# Fitting a nanobody to the surface of ferredoxin

The target, ferredoxin, poses a problem of mixed chemistry. At this site, helices and loops place prolines and alanines beside histidines, glutamines, aspartates and an arginine. A binder has to cover the nonpolar parts without stripping water from polar groups and leaving them unpartnered.

Target sequence: MTYVIAQPCVDVKDKACVDECPVDCIYEGPRDLYINPDECVDCGACEPVCPVEAIFYEDDLPEDWAWYKDAAVDFFNQVGNAGGAQAHGPYDHDHPQVAALPPQGQ

Starting nanobody sequence: QVQLVESGGGLVQAGGSLRLSCAASGFTSSIDSMAWFRRAPGKEREFVAAILIKGGLLFYTDSVKGRFTISRDHAKNTVSLQMNSLRPEDTAVYYCAAIIYLRYSGPTGIDVYWGQGTRVTVSA

In silico complex, binder last:
Amino acid sequence: MTYVIAQPCVDVKDKACVDECPVDCIYEGPRDLYINPDECVDCGACEPVCPVEAIFYEDDLPEDWAWYKDAAVDFFNQVGNAGGAQAHGPYDHDHPQVAALPPQGQ
Amino acid sequence: QVQLVESGGGLVQAGGSLRLSCAASGFTSSIDSMAWFRRAPGKEREFVAAILIKGGLLFYTDSVKGRFTISRDHAKNTVSLQMNSLRPEDTAVYYCAAIIYLRYSGPTGIDVYWGQGTRVTVSA
Repeated sequence: MTYVIAQPCVDVKDKACVDECPVDCIYEGPRDLYINPDECVDCGACEPVCPVEAIFYEDDLPEDWAWYKDAAVDFFNQVGNAGGAQAHGPYDHDHPQVAALPPQGQ
Repeated sequence: QVQLVESGGGLVQAGGSLRLSCAASGFTSSIDSMAWFRRAPGKEREFVAAILIKGGLLFYTDSVKGRFTISRDHAKNTVSLQMNSLRPEDTAVYYCAAIIYLRYSGPTGIDVYWGQGTRVTVSA
């Protein structure tokens, strides 16, 4: 089980959640942030600090945003588990489904 | 002028196969990834598969894993989608997309280019 970052984070990337993650499993792409489900320990510390309420426990993820869990799994299956987001630094790509979203700003 | 042209759509019986192709032309920036999306009647466009050009990473939506294969022919500047074990629920217009990150063009910069689509119909 894991927490998932969904659509409100896209093109926002506030990153308050990054500072709260005790296992440093929240990684950055150009448009979005990604929680690595293999590294997440289900502590929930990231969820309440997100100012745009983008973070959900897997079972609470709205149906329209359920694909964000699959996108995170798929992302880290392709790039592997780095074992720490701060040491790794940002990725130079997003999951293609995120990358293809219209601009999410207002 | 930038152009994406899809081909290979058609009518096929369930269990059959089709191969879609997408030819990219007119791009002056390097394409970062190419993807297939589909739109079934009465539904929103949904992600199917993608390939990141630089690293060759492959992405698939769960419902097509093991049945669809995305590949790239660098010599012809095309991407293909091999669709096997087709089901009636795969019936849709399939769209090719090219994704380009505009790393120096101001705020979050991304361009997504879409083809006009190719129709796939899978009969029971």

Nothing here has been measured: both the structures and the effects on binding are computed predictions. Residues are numbered sequentially along each chain, not by an antibody scheme, and the binder's variable loops are called CDR1, CDR2 and CDR3. Each trial makes one edit to the best design so far, called the reference, and is compared with it.

## CDR2 and CDR3 around the target's histidines

Trial 1 makes L57H in CDR2, and predicted affinity is diminished versus the reference, which is the starting design. The binder's L57 only grazes target Q78, V79 and H93. With histidine there, the binder cannot be placed reliably on the target. Such light contacts explain little, although a polar ring may suit this edge less well than an aliphatic side chain. L57 stays.

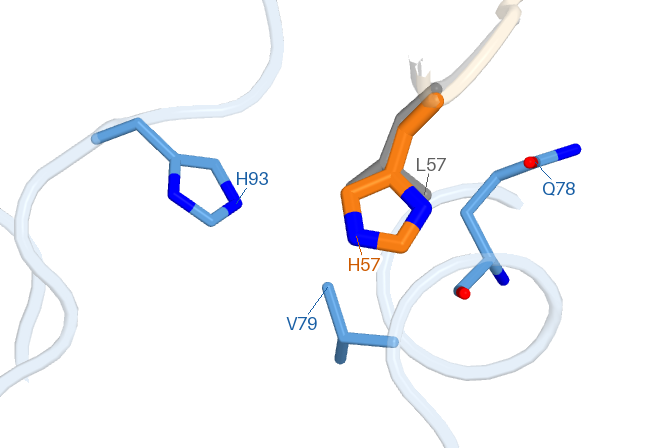
L57H beside target Q78, V79 and H93, with the old side chain in gray, the new one in orange and the target's residues in blue. Dashes in these pictures mark polar contacts in a single prediction; the text goes by what most predictions agree on, which may be fewer bonds.

In trial 2, modelled affinity following F59L in CDR2 turns out lower. The binder's F59 lies against target D74, Q78, H95 and P96, bridging two stretches of the chain, whereas the leucine variant has no dependable binding geometry. Leucine is hydrophobic too, so the loss suggests that the breadth and flatness of the ring matter. The edit is dropped.

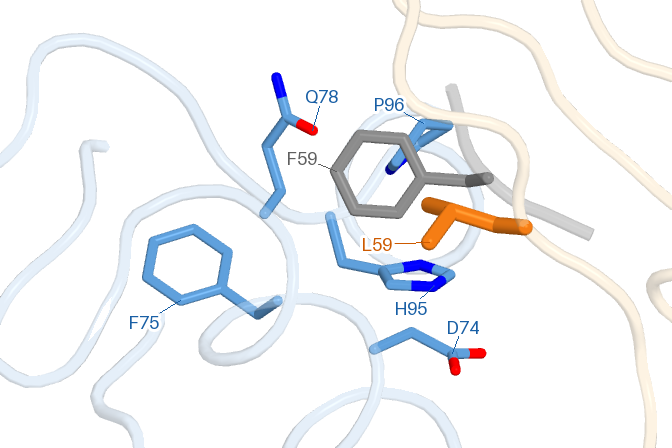
F59L with target D74, F75, Q78, H95 and P96.

When it comes to Y101K in CDR3, trial 3, predicted binding gets worse. The binder's Y101 rests on target P30 and H93 and forms a hydrogen bond to the backbone of target D94. Lysine might seem a natural partner for an acidic neighbourhood, but it yields no trustworthy complex. Its flexible chain is probably a poor substitute for a flat packing surface, and Y101 is kept.

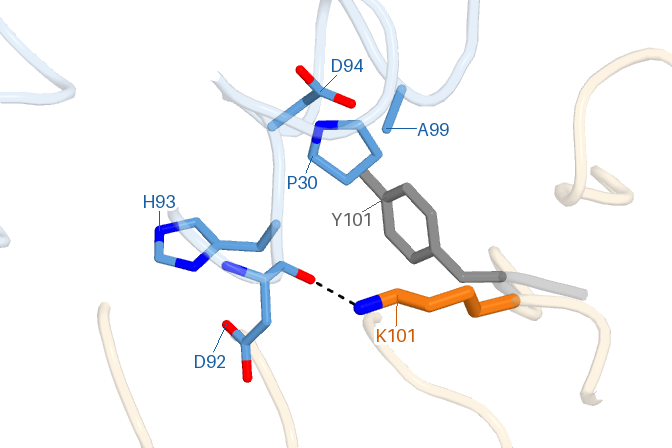
Y101K with target P30, D92, H93, D94 and A99.

Trial 4 sets the F59H variant against the reference, and its computed binding is inferior. Histidine keeps a ring at the position facing target Q78, H95 and P96, yet the binder's placement becomes uncertain. Flatness alone appears insufficient when the ring is smaller and more polar. The reference is unchanged.

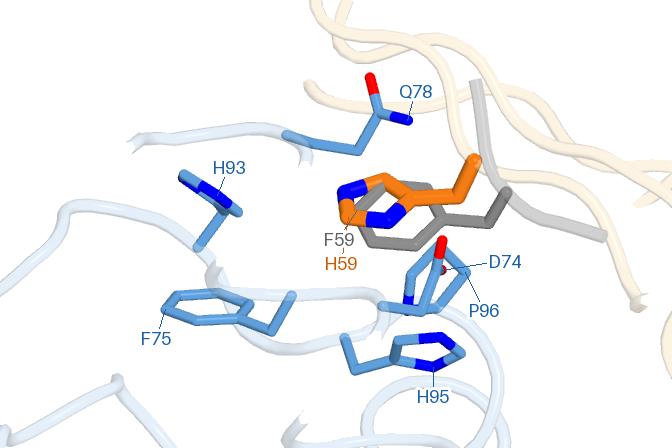
F59H with target D74, F75, Q78, H93, H95 and P96.

With F59D, trial 5, affinity is expected to decrease sharply. Aspartate removes the ring that covers target H95 and P96 and would bring a negative charge near target D74. Lost packing and charge repulsion are both plausible causes, though no reliable complex emerges to confirm either. The edit is discarded.

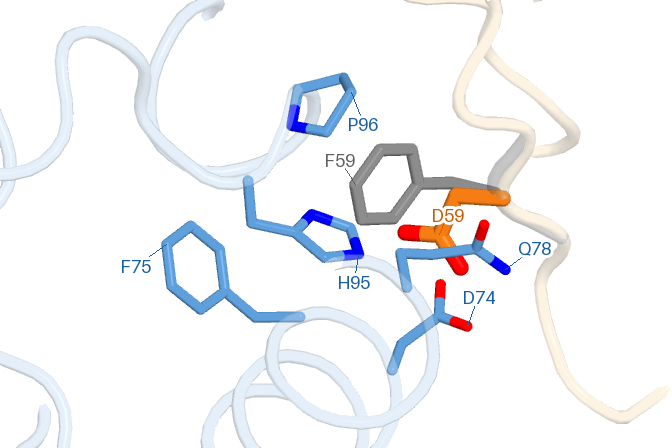
F59D laid onto the earlier design's pose, with target D74, F75, Q78, H95 and P96.

## The CDR3 contacts and the CDR2 flank

Trial 6 makes I110V in CDR3, and predicted affinity is improved over the reference. Both isoleucine and valine lean against target R31, while elsewhere the binder's Y101 gains a contact with target A99. Valine keeps the branched, nonpolar shape with one carbon fewer, which may let the loop settle more comfortably. The V110 design becomes the reference.

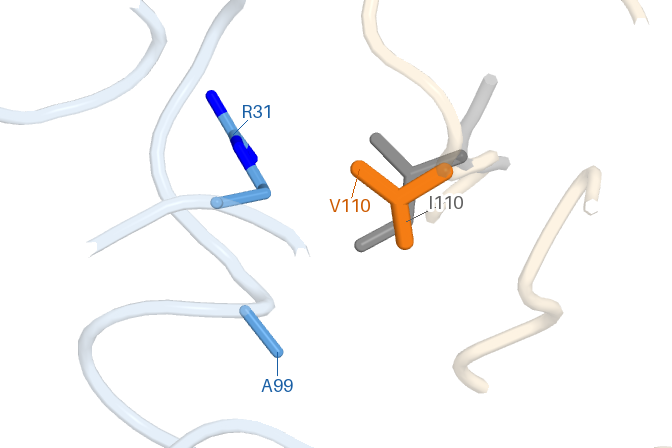
I110V with target R31 and A99.

Trial 7 repeats F59H on this new reference, and modelled affinity turns out much lower. The phenylalanine's packing across target D74, Q78, H95 and P96 again gives way to an ill-defined complex. The edit in CDR3 does not appear to relieve the need for a broad nonpolar ring in CDR2, so F59 remains.

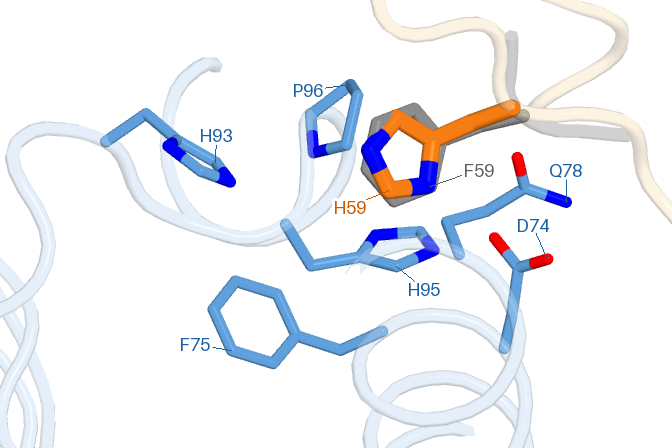
F59H with target D74, F75, Q78, H93, H95 and P96.

As for I99F in CDR3, trial 8, predicted binding gets far worse. The binder's I99 sits against target P96 and A99, small residues on a helix, and the phenylalanine variant finds no convincing way to dock. Proline and alanine have little freedom to move aside, so a larger, rigid ring may simply not fit. The edit is dropped.

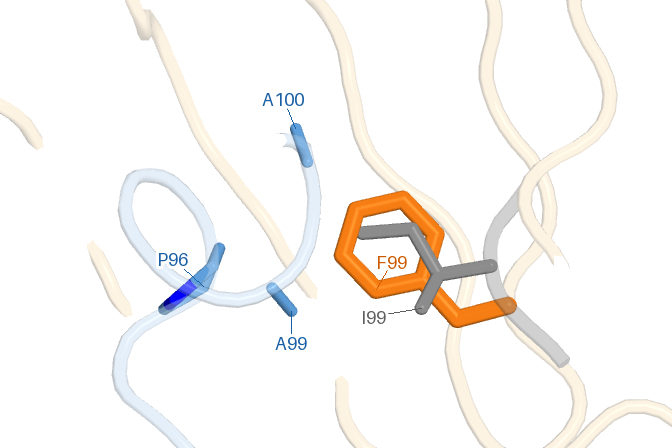
I99F with target P96, A99 and A100.

Trial 9 sets Y101K against the V110 reference, and its computed binding is inferior. This time the new contacts can be read. The lysine forms a hydrogen bond to the backbone of target D92, and the binder's F59 picks up target F75. Gone are the tyrosine's packing against target P30, H93 and A99 and its bond to the D94 backbone. The gains apparently do not repay that loss, and Y101 stays.

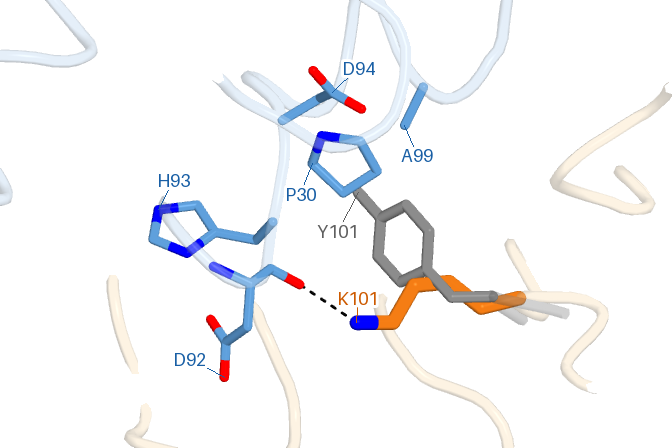
Y101K with target P30, D92, H93, D94 and A99.

In the event of I99H, trial 10, affinity is expected to fall steeply. The isoleucine's fit against target P96 and A99 is replaced by an arrangement too uncertain to interpret. Since a polar ring and a nonpolar ring both fare badly here, shape is a likelier common cause than polarity. The binder keeps I99.

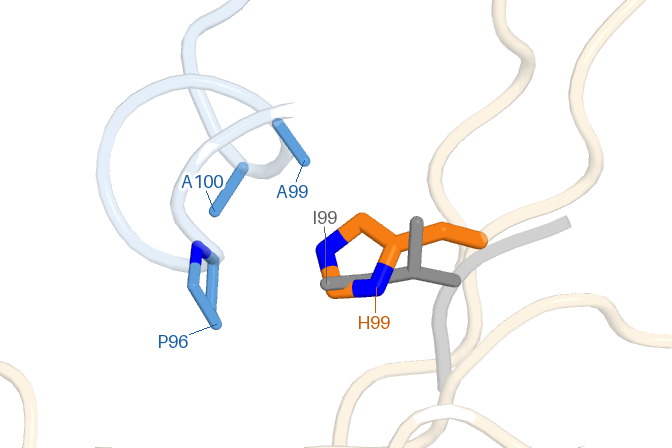
I99H with target P96, A99 and A100.

Trial 11 makes L57I, and predicted affinity is retained at about the reference level. Where leucine brushes target Q78, V79 and H93, isoleucine makes a definite contact with Q78. Taken with L57H, this suggests an edge position that accepts either aliphatic shape more readily than a polar ring. With no clear gain, the edit is not carried forward.

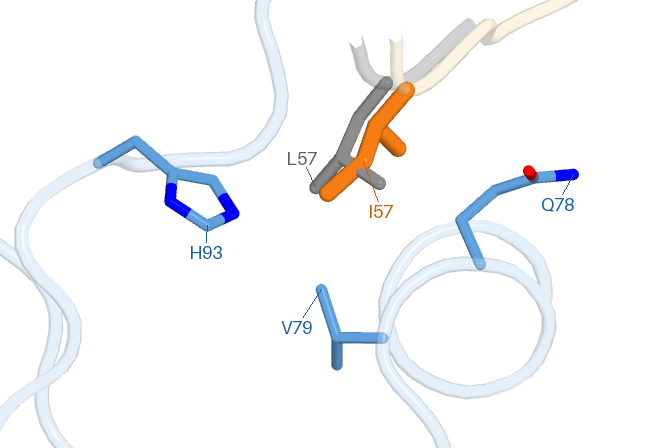
L57I with target Q78, V79 and H93.

In trial 12, modelled affinity following Y101R turns out essentially unchanged. Arginine keeps the contact with target P30, gives up H93 and A99, and bonds to the target backbone at D92 instead of D94. Elsewhere, binder Y60 gains a backbone hydrogen bond to target D74, binder I99 reaches target A100, and binder V110 shifts from target R31 to P103. Binder T108 and W114 lose touch with target P103 and A100, respectively.

Arginine and lysine carry the same charge, so charge alone cannot explain their different outcomes. Arginine's flat guanidinium group may stand in for part of the tyrosine ring. The reference keeps Y101.

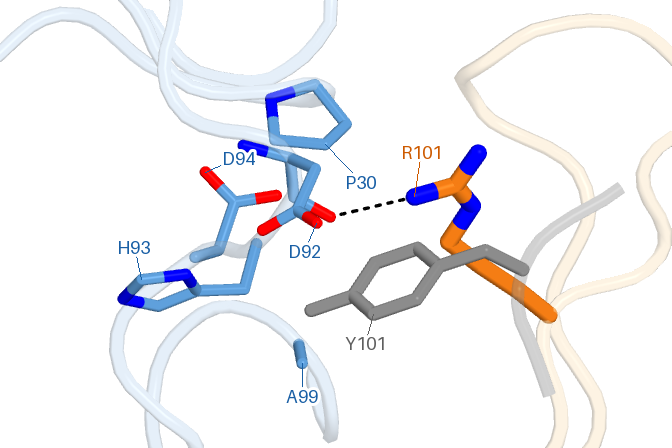
Y101R with target P30, D92, H93, D94 and A99.

## Around the target's prolines

Now, when it comes to S33I in CDR1, trial 13, predicted binding gets much better. The binder's serine hardly reaches target P96, whereas isoleucine packs against it. Binder I99 also gains target A100, and binder Y101 gains a contact with target R31 and a hydrogen bond to target D94. In exchange, Y101 leaves target A99, and binder T108 and W114 leave target P103 and A100, respectively.

A proline ring offers a nonpolar face, so replacing a small hydroxyl side chain with a larger hydrocarbon plausibly fills a gap over it. The neighbouring adjustments may contribute as well. S33I joins I110V in the reference.

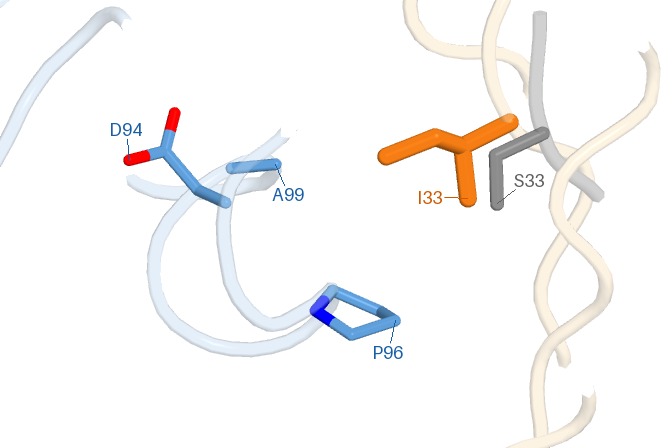
S33I with target D94, P96 and A99.

Trial 14 sets the CDR3 variant T108V against the reference, and its computed binding is practically indistinguishable. Threonine and valine have nearly the same shape, and both touch target P30. Exchanging a hydroxyl for a methyl seems to matter little to that contact, so T108 stays.

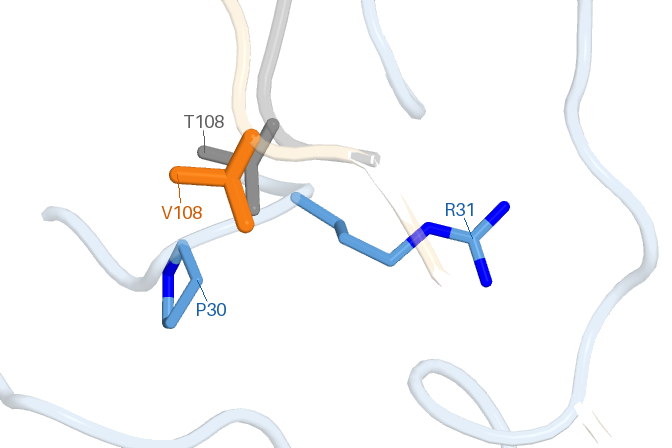
T108V with target P30 and R31.

With F59K, trial 15, affinity is expected to decrease greatly. The ring's contacts with target D74, Q78, H95 and P96 disappear, and the binder adopts a different pose. There the lysine forms hydrogen bonds to the backbone of target V18 and C21 and lies against target D24, making a salt bridge. These interactions look attractive, but they belong to another patch and are best read as a sign that the original interface has been disrupted. The edit is dropped.

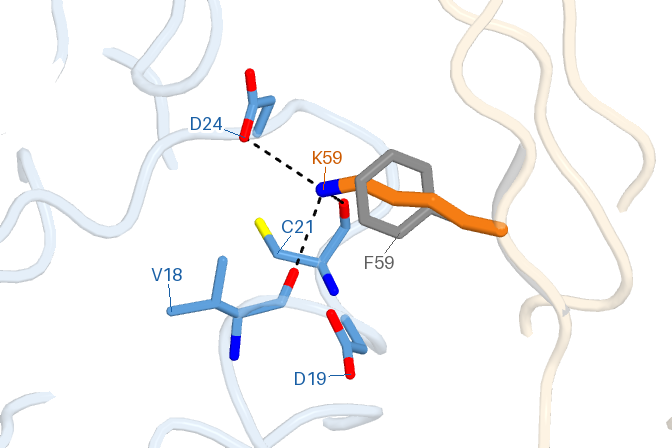
F59K with the old binder laid onto the new pose, beside target V18, D19, C21 and D24.

Trial 16 makes L52I in CDR2, and predicted affinity is improved over the reference. Both side chains rest on target H93, so the contacts do not explain the gain. Isoleucine branches closer to the backbone and may present a better-fitting surface to the histidine ring. The reference now carries S33I, L52I and I110V.

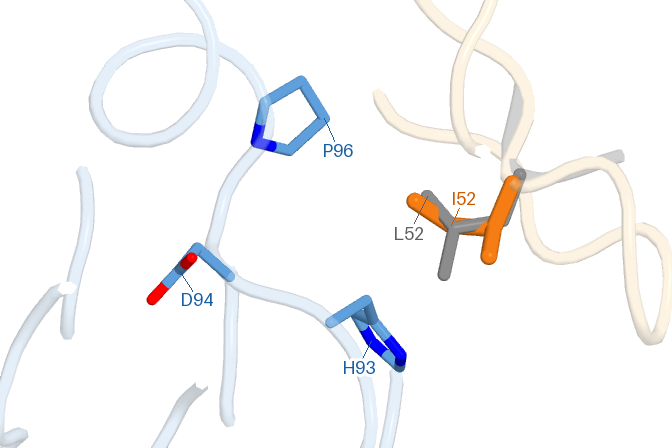
L52I with target H93, D94 and P96.

## CDR3 and the target loop at P30 and R31

As for V110E, trial 17, predicted binding gets far worse. The binder's valine touches target R31 and P103. Glutamate stays against R31 and forms a salt bridge with it, but loses P103. A charged group pays a price for shedding water, and an ion pair at a protein surface often returns little. That cost, together with the lost nonpolar contact, probably outweighs the salt bridge. V110 is kept.

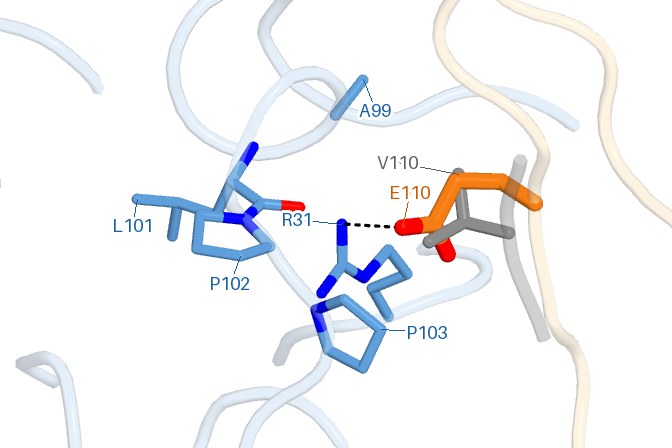
V110E with target R31, A99, L101, P102 and P103.

Trial 18 compares the CDR3 variant I100V with the reference, and its computed binding is about equal. Neither isoleucine nor valine at this binder position makes a lasting contact with the target, which is consistent with a small trim having little effect. The binder retains I100.

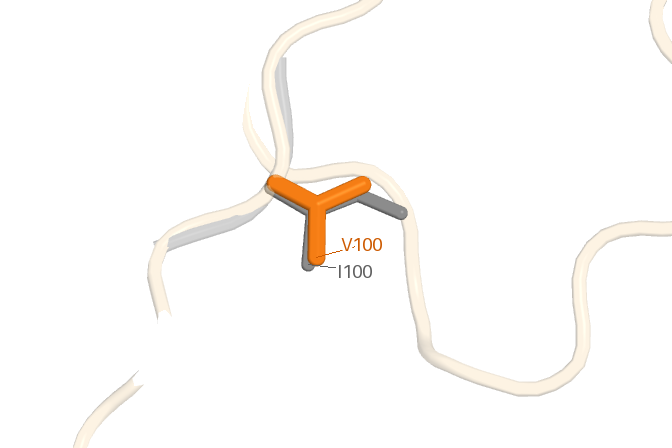
I100V, with no target residue close enough to be drawn.

In the event of T108V on the present reference, trial 19, affinity is expected to stay roughly where it is. Either side chain again lies against target P30. The position appears just as indifferent to its hydroxyl with L52I in place, and the edit is not adopted.

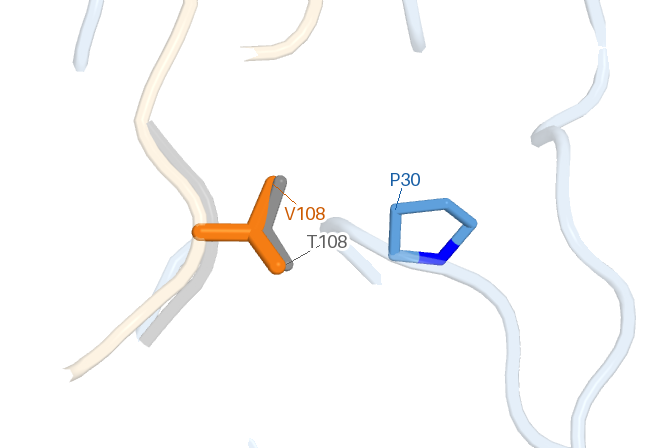
T108V with target P30.

## The interface as a whole

The best design overall is the one from trial 16, carrying S33I, L52I and I110V. It is predicted to bind far better than the starting nanobody, and its interface is modelled with confidence.

Final sequence: QVQLVESGGGLVQAGGSLRLSCAASGFTSSIDIMAWFRRAPGKEREFVAAIIIKGGLLFYTDSVKGRFTISRDHAKNTVSLQMNSLRPEDTAVYYCAAIIYLRYSGPTGVDVYWGQGTRVTVSA

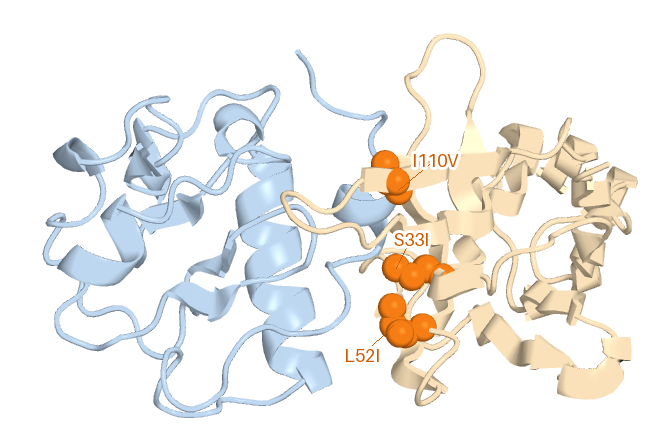
The whole final complex, with the target in pale blue, the binder in pale orange and the side chains that differ from the start as orange spheres.

The predictions favor a closely fitted nonpolar cover over the target's stretch from H93 to A100. Binder I33, F47, A50 and F59 surround target P96, binder I52 meets target H93, and binder F37, I99 and V112 cover target A100. Polar links accompany this packing: binder K65 pairs with target D74, and binder R103 bonds to the backbone of target D92. The binder's F37, F47, A50, K65, R103 and V112 are never edited, so their roles rest on the modelled structure alone.

Among the binder positions tested, the predictions favor isoleucine at 33, 52 and 99, phenylalanine at 59 and a compact valine at 110. Position 101 appears to want a flat group that reaches target P30 and can form a hydrogen bond, with tyrosine and arginine serving about equally. Conservative swaps at 57, 100 and 108 make little difference.

The predictions argue against rings at 99, histidine at 57, lysine at 101, and smaller, polar or charged replacements at 59. They also argue against glutamate at 110, where this target prefers a small nonpolar side chain even when a salt bridge is available.